Q: The target is an SRPBCC family protein from Hyphomonadaceae: MTQQAPLLLTRLTGTVARPIESVFDFVSDHENYQRWYPGVESVTALDDSPPGAIGKAYVEIIRMPGGRLQEIRIETVRSERPVLFVTEGDYAPLLPQMSFELAAAGPDETQITWTFRSRLASPIRRLMARLLFRPILKRQAVVAMANLTRCLEQAAG

The starting design is a 72-residue minibinder: NEKKKEYKKEIKALEKQYKFAKRAGLITPKQDKAMKKVLKELEQALKKGDVSKKSIERIVRRVEQADDDDDD

Computed backbone of the complex, before any changes:
Amino acid sequence: MTQQAPLLLTRLTGTVARPIESVFDFVSDHENYQRWYPGVESVTALDDSPPGAIGKAYVEIIRMPGGRLQEIRIETVRSERPVLFVTEGDYAPLLPQMSFELAAAGPDETQITWTFRSRLASPIRRLMARLLFRPILKRQAVVAMANLTRCLEQAAG
Amino acid sequence: NEKKKEYKKEIKALEKQYKFAKRAGLITPKQDKAMKKVLKELEQALKKGDVSKKSIERIVRRVEQADDDDDD
């Protein structure tokens, strides 16, 4: 079961009017996540490693339906500045993997591919993610991508 | 046997997650129909004692194929 590729949940591609290094530095500083992803109450670093360092860990607090707060541990597992940033979370029902793939489209223009996957191995749990989490995450991802674009472009403005 | 116990736990967890999501208003009618079908097939497999890796994967593959036909 450990040989299965992570299950694709969402993938969005967009373009922002910012240099690639600026985009990378914003998204690889995972504390910024609370500024653009809907429902995230806070993201707080657990160690003094610099943003983008492999192994850097965070506590993410998400407001669940009904108002209950869920704590998730997030860890940076890949970071290849300025083109790739990957985190993984310990939220057992989903085991999320989030990635940013960046490409320069010009000196002040960056293409962003933002992807969520699930590291679940069980066929039944992967089915749950496909049928329950994927549709919810797709709706949230459209809003989140718009927010991210706005944050990136306003910061320069 | 050990896998059977684990699959039973996972099916129960799936049902719980489904009920929670439905009560929270997070499930569309299309998702609800798909989930009810899957849960029925999984429960039938449990009752027959046919809870092998192959039988579960067959159920999952069939649902995935139906979902692909109706994807979007």
């Amino acid at each position: 079961m450990t040989q299965q590729a992570p299950l694709l949940l969402t993938r969005l591609t967009g373009t922002v009017a910012r240099p690639i290094e600026s985009v990378f530095d914003f998204v690889s500083d995972h504390e910024n996540y609370q500024r653009w992803y809907p429902g995230v109450e806070s993201v707080t670093a657990l160690d003094d490693s610099p943003p983008g360092a492999i192994g850097k860990a965070y506590v993410e607090i998400i407001r669940m339906p009904g108002g209950r707060l869920q704590e998730i541990r997030i860890e940076t597992v890949r970071s290849e500045r300025p083109v790739l940033f990957v985190t993984e979370g310990d939220y057992a029902p989903l085991l999320p993997q989030m990635s940013f793939e960046l490409a320069a489209a010009g000196p002040d223009e960056t293409q962003i591919t933002w992807t969520f996957r699930s590291r679940l191995a069980s066929p039944i749990r992967r089915l749950m993610a496909r049928l329950l989490f994927r549709p919810i995450l797709k709706r949230q991802a459209v809003v989140a991508m718009a927010n991210l674009t706005r944050c990136l472009e306003q910061a320069a403005g | 046997n050990e896998k059977k116990k684990e699959y039973k736990k996972e099916i129960k967890a799936l049902e719980k997650q489904y009920k929670f999501a439905k009560r929270a208003g997070l499930i569309t009618p299309k998702q609800d129909k798909a989930m009810k079908k899957v849960l029925k097939e999984l429960e039938q497999a449990l009752k027959k004692g046919d809870v092998s890796k192959k039988s579960i994967e067959r159920i999952v593959r069939r649902v995935e194929q139906a979902d692909d036909d109706d994807d979007d």

Where do they meet?

A: Mainly along the target's helical stretch from P123 to R139, with nearby residues such as P65. The binder's three helices cover hydrophobic I124, L127, M128, L131 and L132, while its acidic residues pair with the target's R125 and R130. Every structure and binding effect here is a model's prediction, untested by any assay. Each design is compared with the template, the best so far. Substitutions are in the binder, and the residues they touch are the target's unless noted.

Q: In helix 3, E57 rests on P123 and E64 on R130. Would E57→V with E64→A change binding?

A: Yes, it is predicted to be far weaker, and the complex has no reliable placement. Losing two acids beside a basic surface may matter, but neither substitution can be blamed alone.

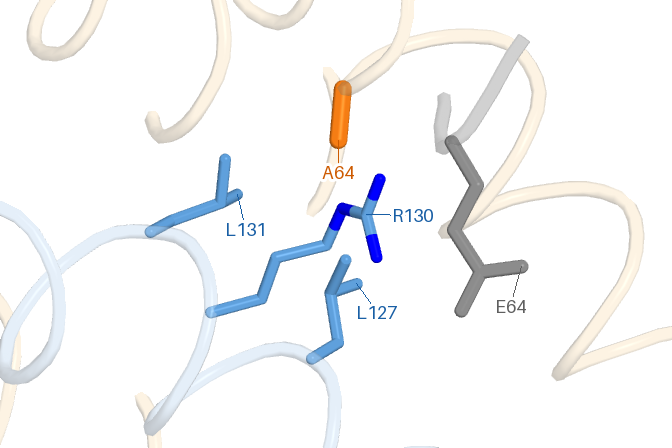
E64→A, overlaid on the earlier pose near L127, R130 and L131, with the old side chain gray, the new orange and target residues blue. Only one of the repeated predictions is pictured each time, with dashes for its possible hydrogen bonds; the text goes by what most predictions agree on, which may be fewer bonds.

Q: Q31 in helix 2 hydrogen-bonds to L131's backbone and touches P135. Keep or cut Q31→R?

A: Indifferent; predicted binding is flat. Arginine lies against L131 and P135 without that bond, so packing may compensate.

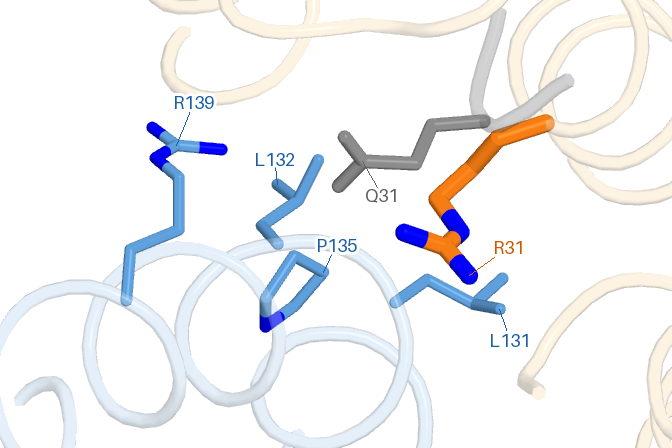
Q31→R beside L131, L132 and P135.

Q: A21 in helix 1 makes no lasting contact. Would A21→F bind better or worse?

A: Better, by the prediction, and it becomes the template. The ring reaches L132, F133 and I136, probably filling a hydrophobic space that alanine leaves empty.

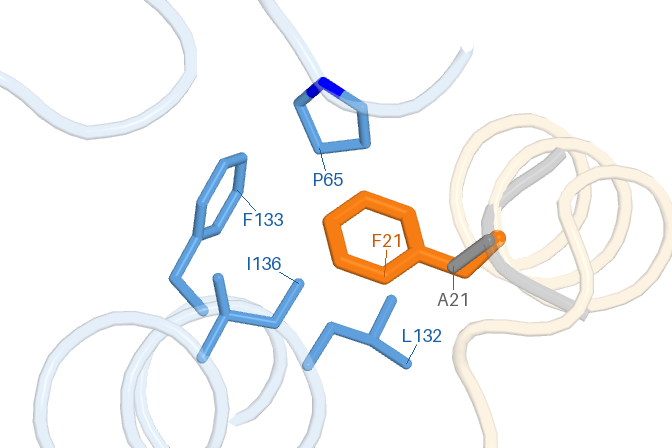
A21→F beside L132, F133 and I136.

Q: In helix 3, I56 contacts I124 and E57 contacts P123. Do I56→V and E57→D make a difference?

A: Essentially none is predicted. Valine still meets I124, while aspartate only grazes P123. Shortening seems tolerable with the chemistry preserved.

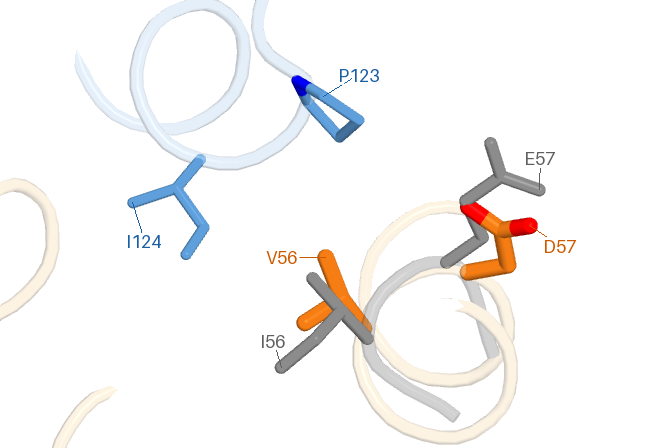
I56→V and E57→D beside P123 and I124.

Q: L14 in helix 1 covers I124 and M128; F21 covers L132, F133 and I136. Your call on L14→A with F21→T?

A: Cut; predicted binding worsens. Alanine retains only M128 and threonine only L132. Reduced hydrophobic coverage is the likely cost, though each one's share is unknown.

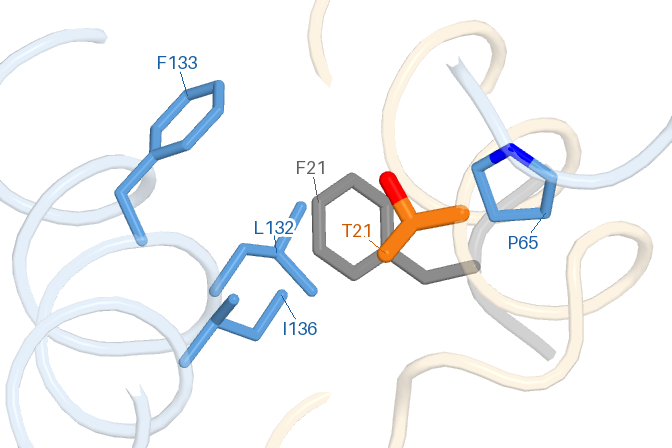
F21→T beside L132, F133 and I136.

Q: F21 has that same patch, and A24 in helix 1 brushes G66. Is F21→M with A24→S better or worse?

A: Neither, as modelled. Methionine contacts L132 and F133, and serine skims P65. A long nonpolar chain can apparently replace the ring.

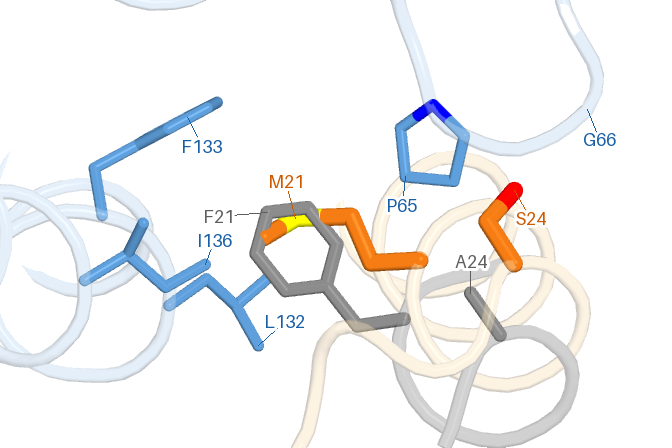
F21→M and A24→S near P65, G66, L132 and F133.

Q: E64 lies against R130. Would E64→V alone change binding?

A: No, it is computed to be about equal. Valine also touches R130, suggesting this charge is dispensable while the binder's D67 and D68 remain.

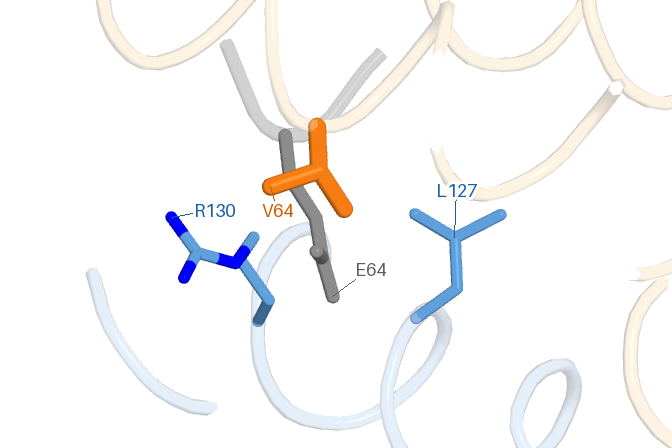
E64→V beside L127 and R130.

Q: D68 in helix 3 forms a salt bridge with R130. Keep or cut D68→Q?

A: Indifferent; expected binding is unchanged. Glutamine hardly reaches R130, and the binder's E64 loses contact with it too. The binder's D67 may be partner enough.

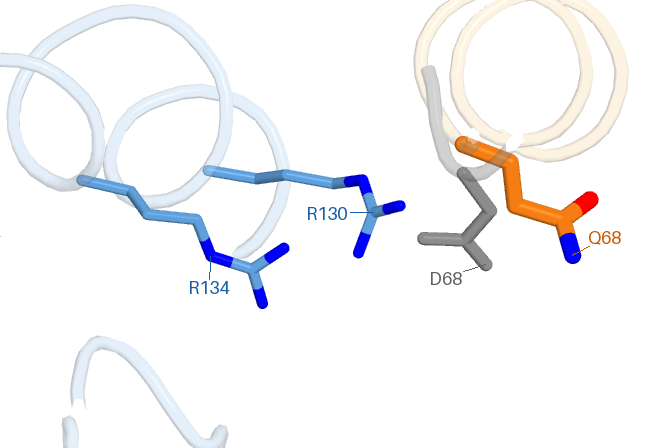
D68→Q near R130 and R134.

Q: Back to F21, against L132, F133 and I136. Is F21→M alone better or worse?

A: About the same in the prediction. Methionine here meets L132 and I136, so an aromatic ring appears optional.

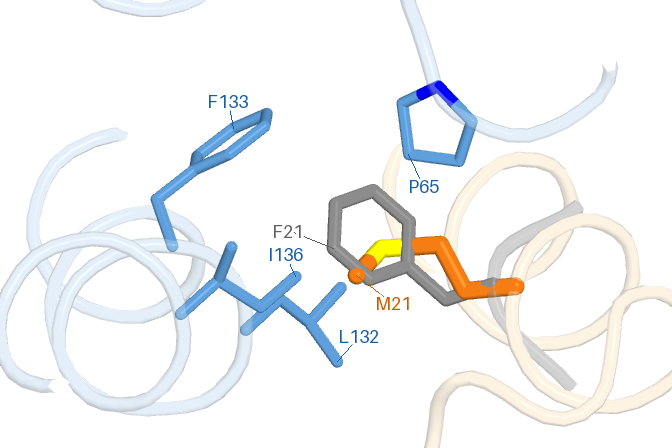
F21→M beside L132, F133 and I136.

Q: In helix 1, Q17 touches M128, L132 and F133, and Y18 grazes L132. Would Q17→M with Y18→F shift binding?

A: Not appreciably, as modelled. Methionine adds P93 and phenylalanine settles against L132, but the binder's I11 loses I124. More contacts locally need not mean a gain.

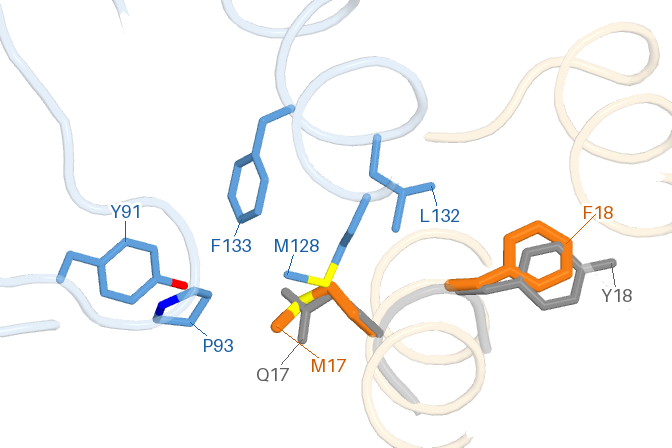
Q17→M and Y18→F near P93, M128, L132 and F133.

Q: F21 covers its hydrophobic patch, and M35 in helix 2 lies on L131 and L132. Your call on F21→S with M35→Q?

A: Cut; predicted binding falls sharply. Serine scarcely reaches L132. Glutamine loses L132 and hydrogen-bonds to L131's backbone, while the binder's Q31 loses its bond there. Together these polar residues probably leave the patch poorly buried.

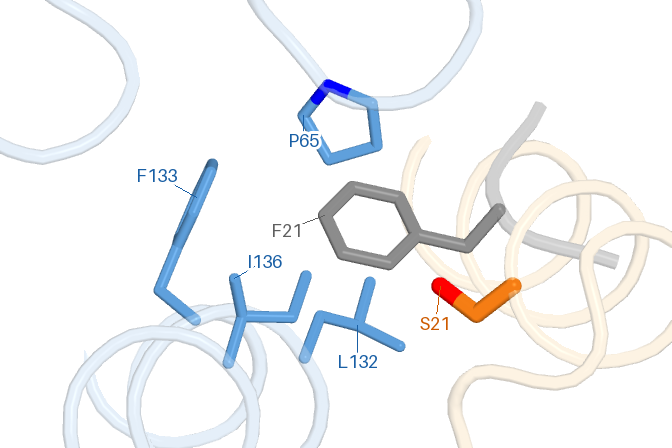
F21→S beside L132, F133 and I136.

Q: E10 in helix 1 hydrogen-bonds to S122, touches I124 and salt-bridges R125. Is E10→D better or worse?

A: Better, the model predicts, so D10 joins F21 in the template. The contacts are unchanged and don't explain the gain. Perhaps a shorter chain gives up less flexibility to make them.

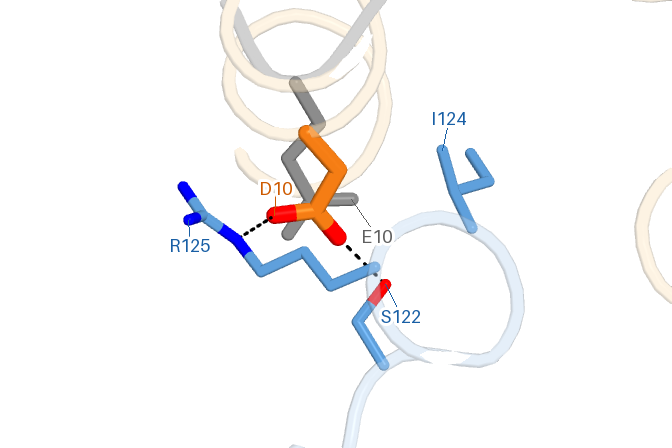
E10→D beside S122, I124 and R125.

Q: L42 in helix 2 grazes I124, and K53 in helix 3 has no regular partner. Would L42→Q with K53→R alter binding?

A: Yes, it is predicted to weaken. Glutamine still grazes I124, and arginine brushes Q4, A121 and P123. Such faint contacts offer little explanation.

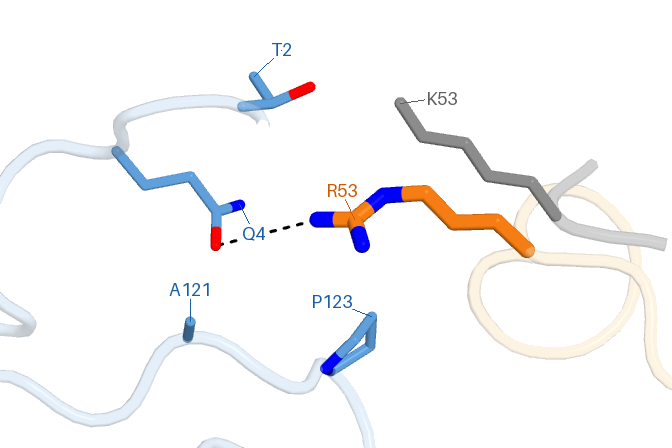
K53→R near Q4, A121 and P123.

Q: V60 in helix 3 sits against P123 and L127. Keep or cut V60→I?

A: Indifferent; computed binding holds level. Isoleucine adds I124, while a salt bridge from the binder's D71 to K138 disappears. The extra carbon seems to fit without paying off.

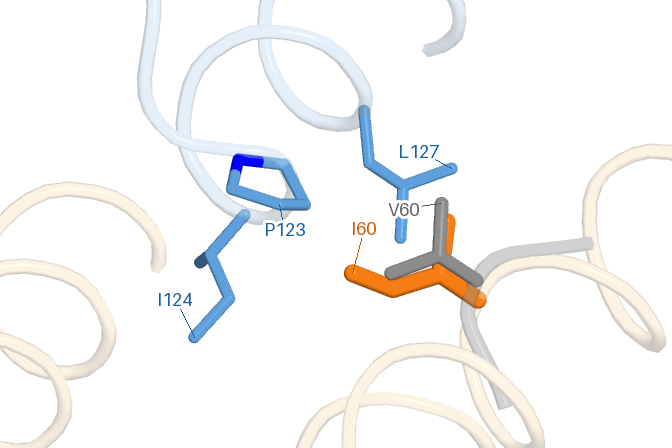
V60→I beside P123, I124 and L127.

Q: Loop residue I27 contacts L132, and D69 in helix 3 has no stable contact. Is I27→L with D69→K better or worse?

A: Neither, by the prediction. Leucine loosens from L132 and lysine finds no partner, so both positions look peripheral.

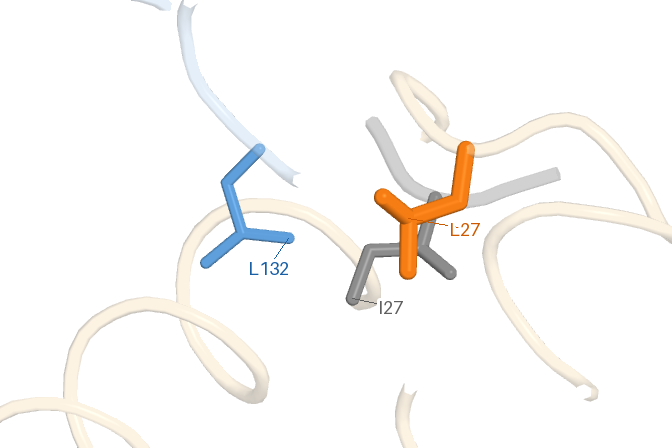
I27→L beside L132.

Q: K53 has no regular partner. Does K53→R alone change anything?

A: Predicted binding is essentially unchanged, and arginine stays unengaged. That points to L42→Q in the earlier pair, possibly because leucine supports the binder's own core.

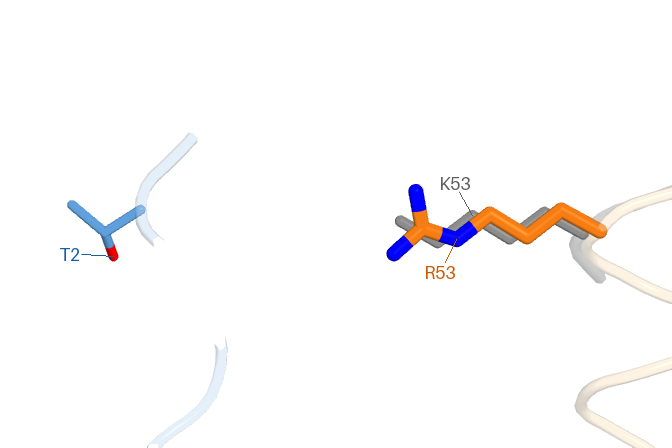
K53→R near T2.

Q: D10 engages S122, I124 and R125; F21 engages L132, F133 and I136. Your call on D10→E with F21→I?

A: Cut; predicted binding is much worse. Glutamate keeps the contacts but undoes an earlier gain, and isoleucine misses F133. Both may contribute.

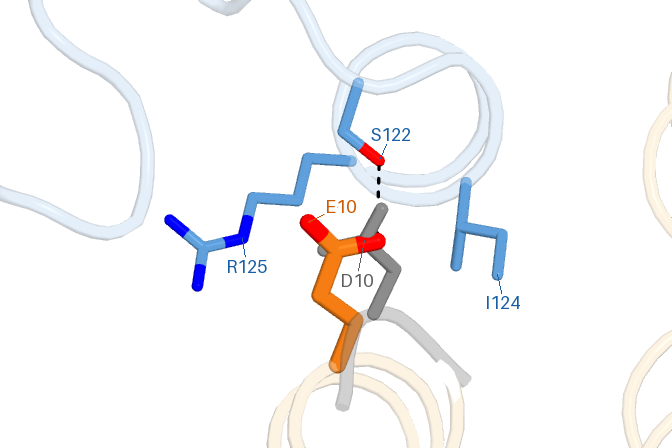
D10→E beside S122, I124 and R125.

Q: In helix 1, A13 skims R125 and M128, and L14 contacts I124 and M128. Is A13→F with L14→M better or worse?

A: Better, as computed, and both enter the template. Phenylalanine lies against P93, R125 and M128, methionine keeps leucine's partners, and the binder's Q31 gains a bond to L132's backbone. The binder's D68 and D71 lose their salt bridges. Added burial by the ring is a plausible reason, but neither substitution is isolated.

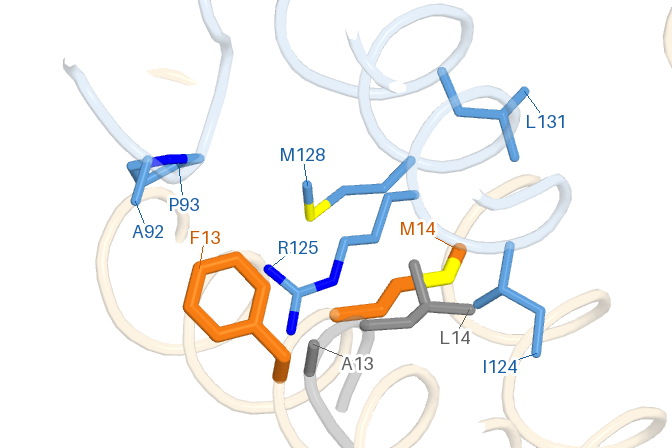
A13→F and L14→M near P93, I124, R125 and M128.

Q: F21 meets L132, F133 and I136; Q31 bonds to the backbones of L131 and L132 and touches P135. Would F21→I with Q31→L change binding?

A: Yes, the model expects it to weaken. Isoleucine retains only I136, and leucine, whose side chain cannot hydrogen-bond, only brushes L131 and L132. Either loss could be responsible.

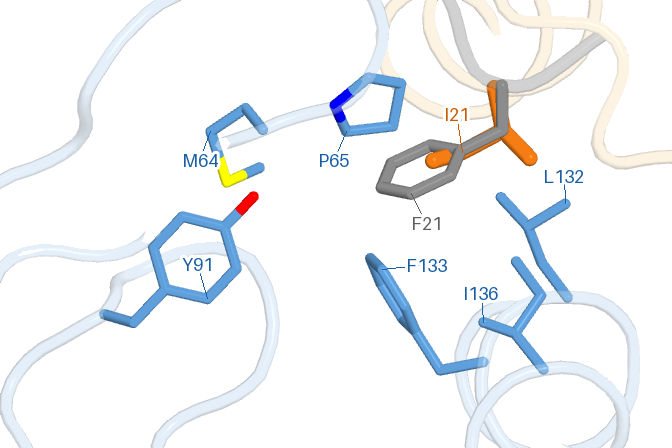
F21→I beside L132, F133 and I136.

Q: Which design is best overall?

A: The one carrying A21→F, E10→D, A13→F and L14→M. It is predicted to bind far better than the start, with a confidently modelled interface.

Its sequence is: NEKKKEYKKDIKFMEKQYKFFKRAGLITPKQDKAMKKVLKELEQALKKGDVSKKSIERIVRRVEQADDDDDD

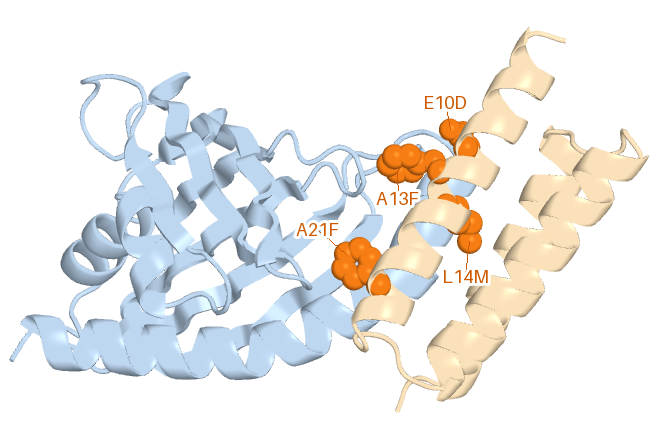
The final complex, with the target pale blue, the binder pale orange and substituted side chains as orange spheres.

Q: What does this target want from a binder?

A: The predictions favor broad hydrophobic coverage with acids at its edges. Binder position 21 wants phenylalanine or methionine against the target's L132, F133 and I136. Position 10 favors aspartate over glutamate beside the target's S122 and R125, and the binder's F13 and M14 are favored as a pair around the target's M128.

In the best design, binder residues Y7, I11 and I56 cover the target's I124, while M35, V38 and V63 surround its L131. The binder's Q31 bonds to the target's backbone, and its E64 and D67 pair with the target's R130.

The predictions argue against small, polar or beta-branched residues at 21, though serine, threonine and isoleucine appear only alongside other substitutions. They also caution against glutamine at 42 and against combining E57→V with E64→A, even though replacing the acid at 64 or 68 alone is tolerated.